The binder in this tutorial, a nanobody, covers a mostly helical surface of a bacterial TfoX N-terminal domain-containing protein, where charged and polar side chains lie among small hydrophobic patches.

The target sequence is: MSPASPTSEVPGRDDFLRLTEPLLTRPSVTRSTMMGLPCLRVDGAFFASFDTRTGRLLVKLPASTVQSMVADGTAEPFAPAGRTFREWAAIPASRLDDWTSLLTAALDHVAGQPTPPSRPRTRQPRPA

The nanobody starts as: EVQLLESGGGEVQPGGSLRLSCAASGFTISSYAISWYRQAPGKQREWVSVITSGGHTIYAESVKGRFTISRDNAKNTLYLQMSSLRAEDTAVYYCAKYEKIGKKTLRTYWGQGTLVTVKP

Computed backbone of the complex, before any changes:
């Protein structure tokens, strides 16, 4: 049995890190953590993440685009705890050749939207 | 050998239309996401549009509703139909594909570009 590093065996994790590195040349883009997952922000808003448990790229895209991709099976819905996030798509590593373009599209989508107001540091419920 | 060749640029009046082409060789265009980018003089290259391998189209906010990306798989060619052109659309337009080569190498293939000038 190989003693190889099992933490690096999640397909797509290294690809996510490598494919997102060029996006950091834009000063408004930063790496962050979202619920323990590596993620990217533009102007403080999340636009992409990698789900280390499923090997999926998570990207924020217009809701109609996400709906179309889910309907034809090129993406999966992102629905943690049974709540579907209409602007988030989960992209399997089998579509790795699409990831750079989807990351770029997500960056542009979120950068083109109004910055939401800062939230208080206290936990507050969000409307359903 | 992967090659991308853009054509169809030219001078146009504001409000006019042009169709750009990107002829691809050395790979099957429908197997990859292919993007259009543009670069105005003195500015950084900016993303314009993508068509995914599954055929989904996504646009930058600045061109949404005015530009249409498409492909003809039989001709192995990507298109950008531009309409309602504005002075700020003046740029060299490039097509690009991304591919992972080996474990650690990301390769971006660029065409040589085609110039679009929208007269003031």
């Amino acid at each position: 049995m190989s003693p190889a590093s099992p933490t690096s065996e999640v397909p797509g994790r290294d690809d996510f890190l490598r494919l997102t590195e060029p996006l950091l040349t834009r000063p408004s883009v930063t790496r962050s953590t979202m619920m323990g997952l590596p993620c990217l922000r533009v102007d403080g808003a999340f636009f992409a993440s990698f789900d280390t448990r499923t090997g999926r790229l998570l990207v924020k895209l217009p809701a109609s685009t996400v709906q179309s991709m889910v309907a034809d099976g090129t993406a999966e819905p992102f629905a943690p705890a049974g709540r579907t996030f209409r602007e988030w798509a989960a992209i399997p590593a089998s579509r790795l050749d699409d990831w750079t373009s989807l990351l770029t599209a997500a960056l542009d989508h979120v950068a083109g939207q109004p910055t939401p107001p800062s939230r208080p540091r206290t936990r507050q419920p969000r409307p359903a | 050998e992967v090659q991308l060749l853009e054509s169809g640029g030219g001078e146009v009046q504001p409000g006019g239309s042009l169709r750009l082409s990107c002829a691809a060789s050395g790979f099957t265009i429908s197997s990859y996401a292919i993007s259009w980018y543009r670069q105005a003089p003195g500015k950084q290259r900016e993303w314009v549009s993508v068509i995914t391998s599954g055929g989904h189209t996504i646009y930058a906010e600045s061109v949404k509703g005015r530009f249409t990306i498409s492909r003809d798989n039989a001709k192995n060619t990507l298109y950008l139909q531009m309409s309602s052109l504005r002075a700020e659309d003046t740029a060299v337009y490039y097509c690009a594909k991304y591919e992972k080569i080996g474990k650690k190498t990301l390769r971006t293939y660029w065409g040589q570009g085609t110039l679009v000038t929208v007269k003031p």

Every structure here, and every gain, loss or tie, is a computational estimate rather than a measurement. Residues are numbered sequentially along each chain, without an antibody numbering scheme. Each variant is built from and compared with the best design so far, called the parent.

Will Lys100Ser/Thr105Ser let the binder engage the target more strongly? In CDR3, Lys100 forms a salt bridge with target Asp15 and rests against Leu96, while the binder's Thr105 grazes target Arg18. Yes, binding is predicted to be stronger, and this variant becomes the parent. Ser100 gives up the salt bridge, stays against target Leu96 and gains hydrogen bonds to Asp97, while Ser105 remains marginal. The new bonds may explain the gain, although neither substitution is tested alone.

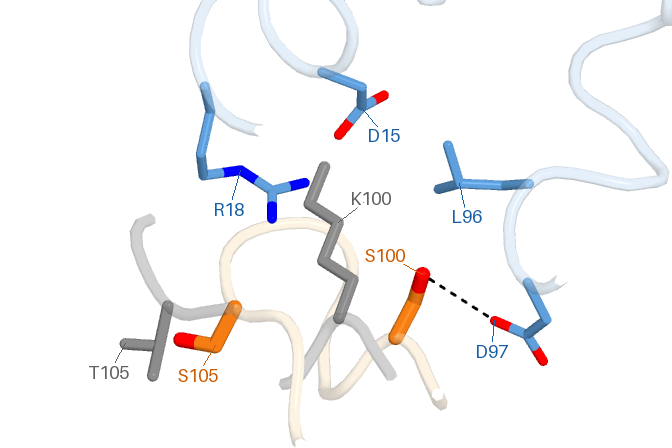
Lys100Ser/Thr105Ser is shown near target Asp15, Arg18, Leu96 and Asp97, with old side chains gray, new ones orange and target residues blue. Here and below, any dashes link polar atoms that lie close in one sampled model; the text follows the consensus of the predictions, so the two can differ.

How does Leu106Asn compare with the parent? Leu106, also in CDR3, makes a hydrophobic contact with target Leu19. The variant probably outperforms the parent, and it is carried forward. Asn106 lies against target Arg18 and hydrogen-bonds to both its side chain and its backbone. An amide can donate and accept hydrogen bonds, which seems worth more here than the lost contact.

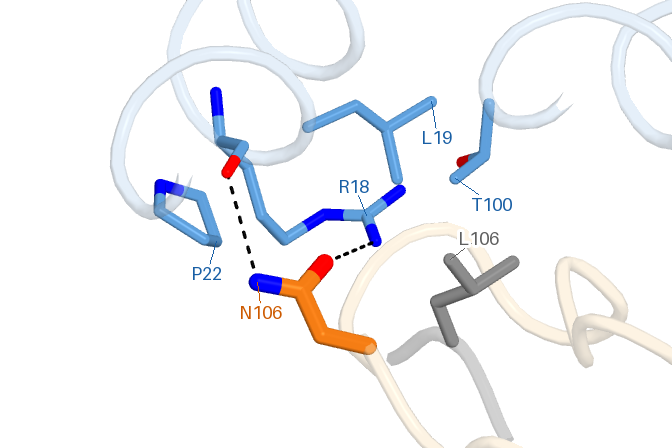
Leu106Asn is shown beside target Arg18 and Leu19.

What might Ser105Arg/Asn106Ile do to recognition of the target? In the parent, both binder residues now hydrogen-bond to target Arg18, Ser105 through a backbone contact. Predicted recognition suffers. Ile106 settles against target Leu19 and Leu96, and the binder's Arg105 only brushes target Arg18. Lost hydrogen bonds are a likely cause, though bringing two arginines together may also cost something.

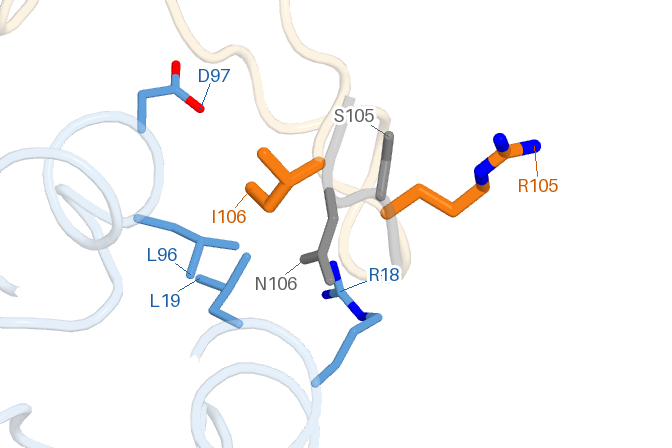
Ser105Arg/Asn106Ile is shown near target Arg18, Leu19 and Leu96, with the old binder laid onto the new pose.

What's the verdict on Tyr98Arg/Asn106Phe? Tyr98 in CDR3 rests on target Thr100 and Ser101, and Asn106 holds target Arg18. It is very unfavourable, with much weaker binding expected. The variant cannot be placed reliably on the target, so there are no new contacts to show which substitution is responsible.

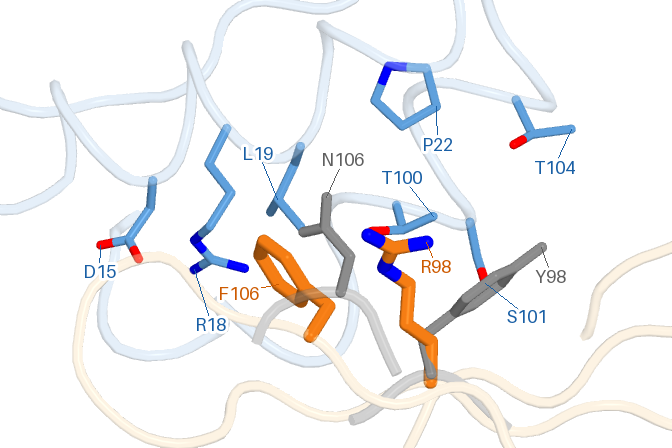
Tyr98Arg/Asn106Phe is laid onto the parent's pose near target Arg18, Thr100 and Ser101.

Will Tyr32Phe/Ile58Trp give a stronger hold? Tyr32 in CDR1 touches target Asp97, and Ile58 in CDR2 sits against target Thr65 and Ala105. No, the predicted hold is far weaker, and no dependable binding arrangement emerges. Tryptophan may be too large for the space that isoleucine fills, but its effect cannot be separated from that of the lost tyrosine hydroxyl.

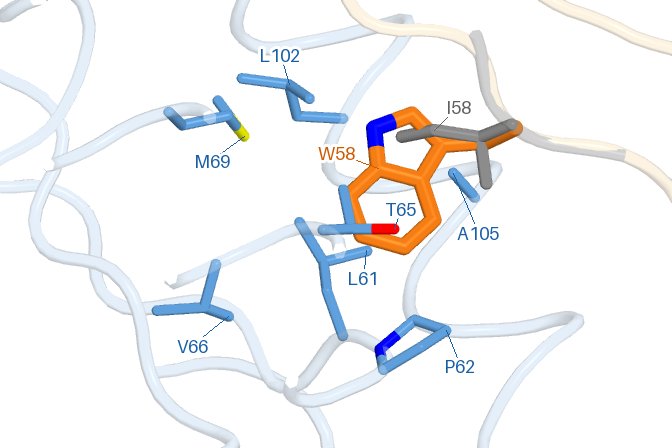
Ile58Trp is laid onto the parent's pose near target Thr65, Met69 and Ala105.

How does Ser53Asp affect the binder? Ser53 in CDR2 hydrogen-bonds to target Arg95 and Asp98. The variant probably underperforms the parent by a wide margin. Its position on the target becomes uncertain, plausibly because the new carboxylate would be repelled by target Asp98.

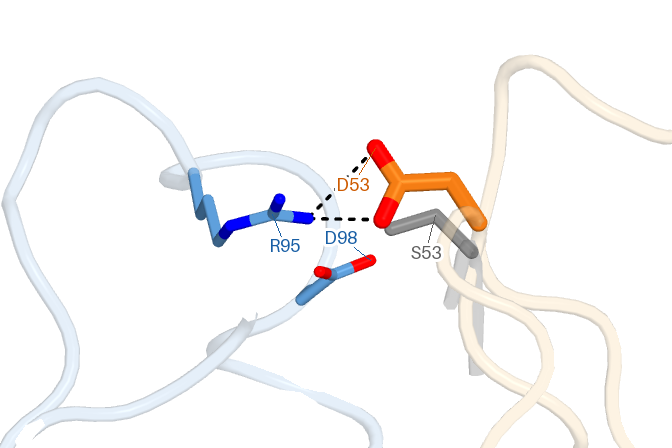
Ser53Asp is shown with target Arg95 and Asp98.

Can you work out the effect of Val50Tyr on recognition? Val50 in CDR2 lies against target Ser101. Modelled recognition suffers badly, and no convincing complex forms. A reasonable inference is that an aromatic ring has no room where the binder approaches this helix.

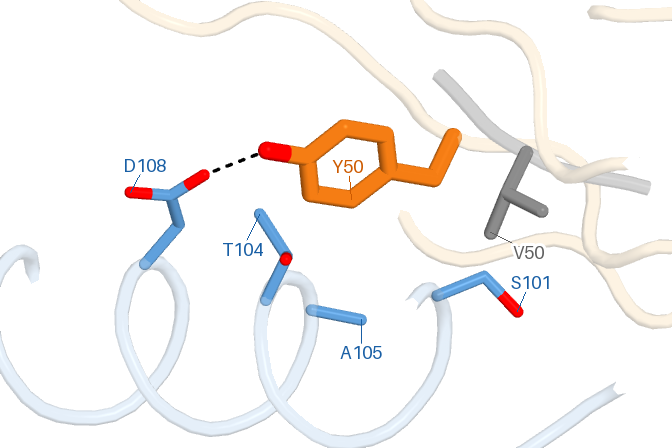
Val50Tyr is shown near target Ser101, Thr104 and Ala105.

What is the verdict on His56Phe? His56 in CDR2 hydrogen-bonds to target Ser68, Asp72 and Thr74 and also touches Met69. It is unfavourable, with weaker predicted binding. Phe56 still rests on target Ser68, Met69 and Asp72, but its ring cannot make histidine's hydrogen bonds. New contacts from binder Thr52 and Ile101 apparently do not compensate, and binder Glu61 also loses its bond to target Asp108.

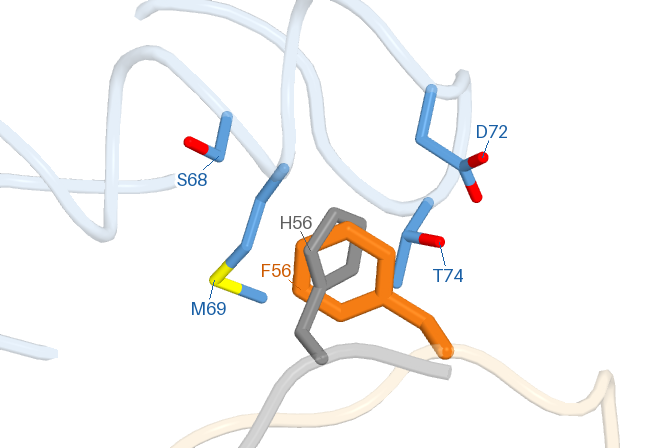
His56Phe is shown with target Ser68, Met69, Asp72 and Thr74.

Will Tyr98Phe/Asn106Leu strengthen engagement? The binder's Tyr98 lies on target Thr100 and Ser101, and its Asn106 bonds to target Arg18. No, engagement is computed to be weaker. Phe98 retains only the contact with target Thr100, and Leu106 returns to target Leu19. Undoing the earlier gain at position 106 could be enough to explain this, so the value of the tyrosine hydroxyl stays unclear.

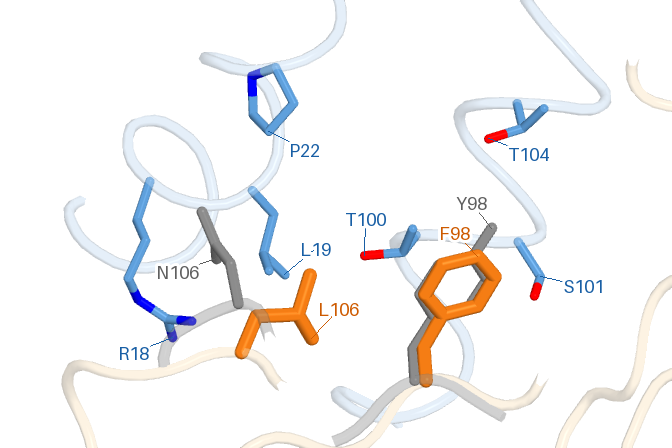
Tyr98Phe/Asn106Leu is shown near target Arg18, Leu19, Thr100 and Ser101.

How does Ser100Thr measure up? The binder's Ser100 touches target Leu96 and hydrogen-bonds to Asp97. The variant probably matches the parent, which stays in place. Threonine keeps both partners, now reaching Asp97 through a backbone hydrogen bond, which suggests that an extra methyl group is tolerated.

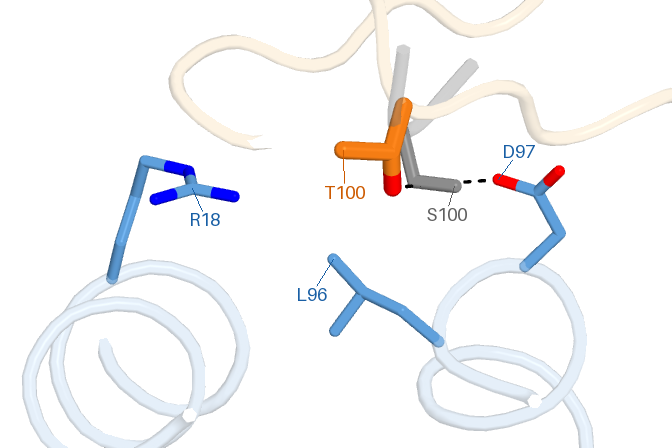
Ser100Thr is shown beside target Leu96 and Asp97.

What happens to recognition with Ser53Thr/Lys104Phe? Ser53 bonds to target Arg95 and Asp98, while Lys104 in CDR3 just reaches target Arg18. Predicted recognition suffers greatly. Thr53 keeps the bond to target Arg95 but loses Asp98, and Phe104 is as peripheral as the lysine was. The missing bond is a plausible cause, though removing a positive charge may contribute.

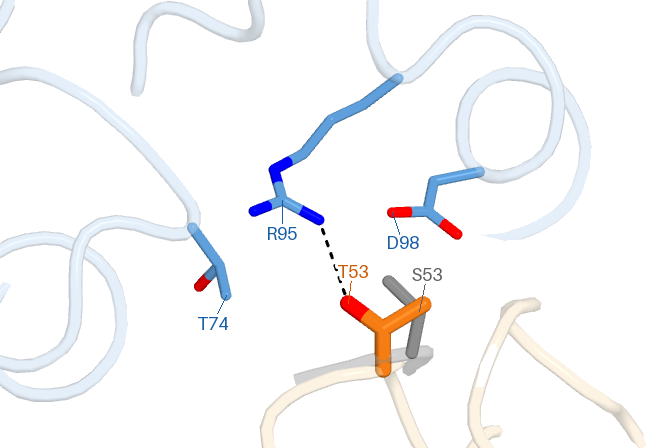
Ser53Thr is shown with target Thr74, Arg95 and Asp98.

How would you judge Asn106Val? It replaces the amide that bonds to target Arg18 and changes nothing else. The result is unfavourable, with weaker binding predicted. Like leucine and isoleucine, valine contacts target Leu19 instead, supporting the idea that hydrogen bonding is what counts at this position.

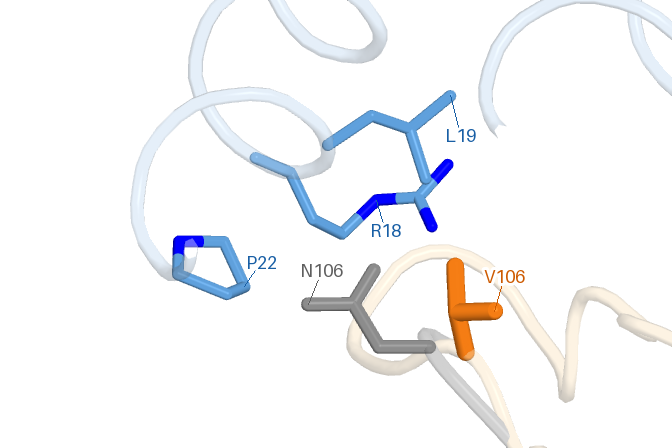
Asn106Val is shown near target Arg18, Leu19 and Pro22.

Will Val50Gln make the binder grip more tightly? Valine offers target Ser101 a compact, nonpolar surface. No, the expected grip is far weaker, and the binder has no trustworthy placement. Glutamine could in principle hydrogen-bond to serine, but this result and the one for tyrosine suggest that the space suits only a short side chain.

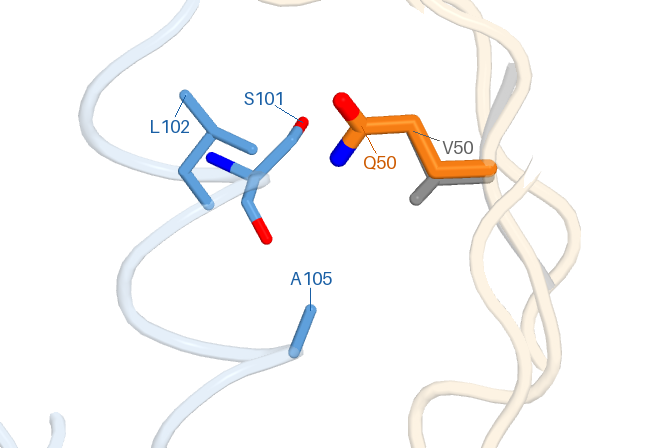
Val50Gln is shown with target Ser101, Leu102 and Ala105.

How does Ser100Tyr/Lys103Tyr fare against the parent? In CDR3, Ser100 contacts target Leu96 and Asp97, and Lys103 has a backbone hydrogen bond with target Arg18. The variant probably falls far short, and its bound structure cannot be predicted with confidence. Either ring might crowd the interface or reshape the loop.

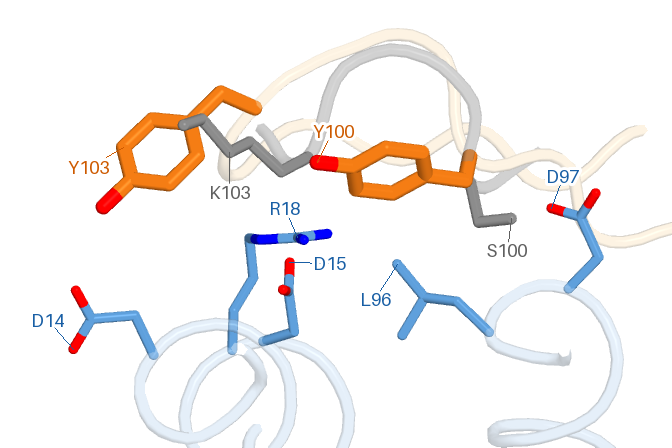
Ser100Tyr/Lys103Tyr is shown near target Arg18, Leu96 and Asp97.

What would Ser100Glu mean for recognition? Here the serine that bonds to target Asp97 and touches Leu96 is replaced on its own. Computed recognition suffers. Glu100 stays against target Leu96 and gains a salt bridge with Arg18, but loses the Asp97 bond and comes close to the negative Asp15. Those costs appear to outweigh the new ion pair.

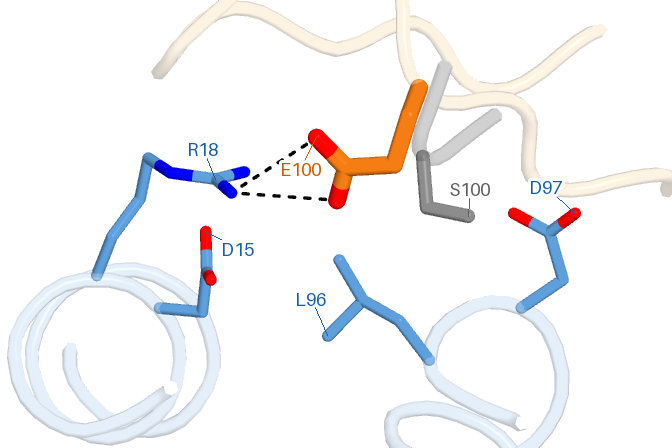
Ser100Glu is shown among target Asp15, Arg18, Leu96 and Asp97.

Where does the verdict fall on His56Gln? The binder's histidine lies across target Ser68, Met69 and Asp72, with hydrogen bonds to Ser68, Asp72 and Thr74. It is strongly unfavourable, with much weaker modelled binding. Although polar, Gln56 makes none of those bonds and touches only target Ser68 and Met69. Since phenylalanine costs less, both the ring and its nitrogens seem to matter.

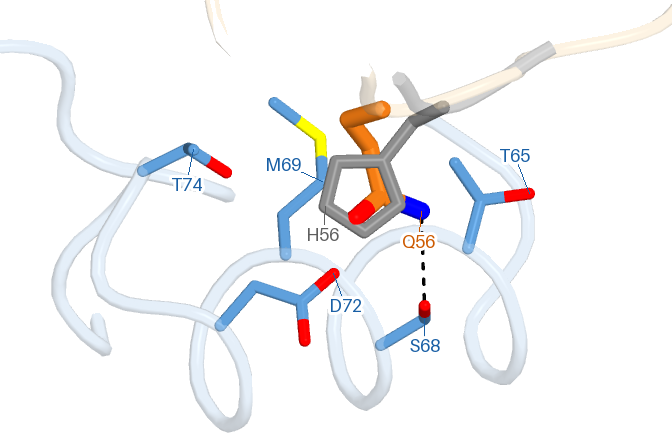
His56Gln is shown with target Ser68, Met69, Asp72 and Thr74.

Will Ser35Glu help the binder engage more strongly? Ser35 in CDR1 has only a glancing contact with target Ser101 in the parent. No, predicted engagement is far weaker. Glu35 presses against that serine and hydrogen-bonds to it, so the contacts do not explain the loss. The cost of burying a charge is one possibility.

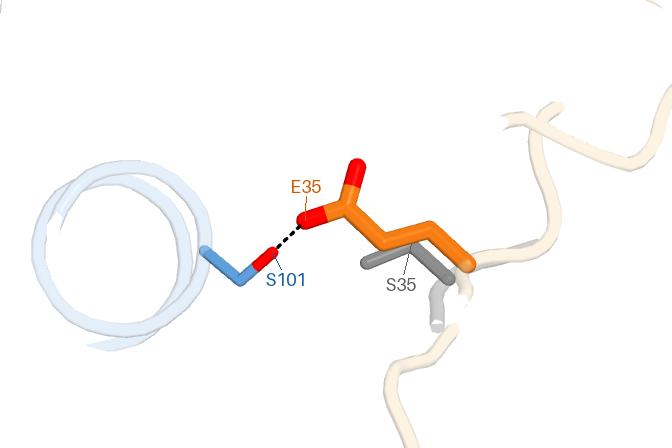
Ser35Glu is shown beside target Ser101.

How does Tyr32Lys compare with the parent? The CDR1 tyrosine leans on target Asp97. This variant probably outperforms the parent, and it takes its place. Lys32 hardly reaches target Asp97, so direct contacts do not account for the gain. Longer-range attraction to target Asp97 and Asp98 may be at work.

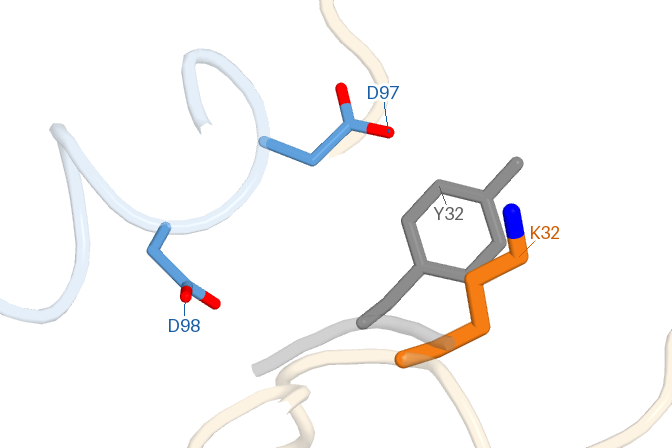
Tyr32Lys is shown near target Asp97 and Asp98.

The best design overall carries Tyr32Lys/Lys100Ser/Thr105Ser/Leu106Asn. It is predicted to bind far better than the starting nanobody, and its interface is modelled with confidence.

Its sequence is: EVQLLESGGGEVQPGGSLRLSCAASGFTISSKAISWYRQAPGKQREWVSVITSGGHTIYAESVKGRFTISRDNAKNTLYLQMSSLRAEDTAVYYCAKYESIGKKSNRTYWGQGTLVTVKP

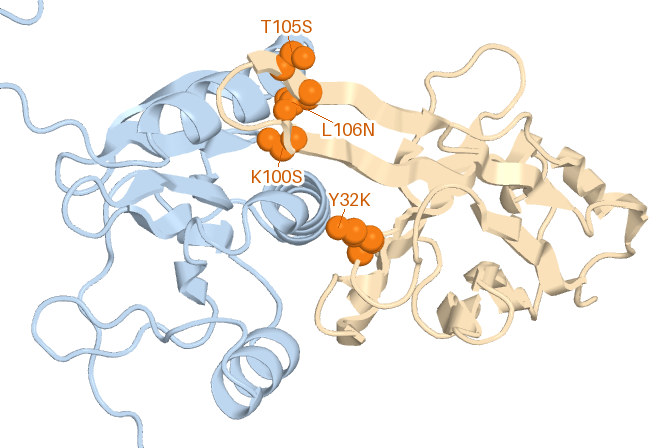
The whole final complex is shown with the target pale blue, the binder pale orange and the side chains that differ from the start as orange spheres.

For this target, the predictions favour a closely fitting hydrophobic centre with specific polar contacts around it. Binder Val50, Ile58 and Tyr98, together with the untested framework residue Trp47, cover target Thr65, Thr100, Ser101, Thr104, Ala105 and Asp108, and binder Glu61 adds a backbone hydrogen bond with Asp108. Around them, the preferred binder residues are serine at 53 for target Asp98, histidine at 56 for target Ser68, Asp72 and Thr74, and asparagine at 106 for target Arg18. Lysine at 32 and serine or threonine at 100 are also favoured near target Asp97, although neither position makes a prominent contact in the final complex.

The predictions argue against acidic side chains at binder positions 35, 53 and 100, longer ones at 50, hydrophobic ones at 106, and giving up the hydrogen-bonding ring at 56. Large aromatics at 58 and 100 also look risky, though they appear only in paired substitutions.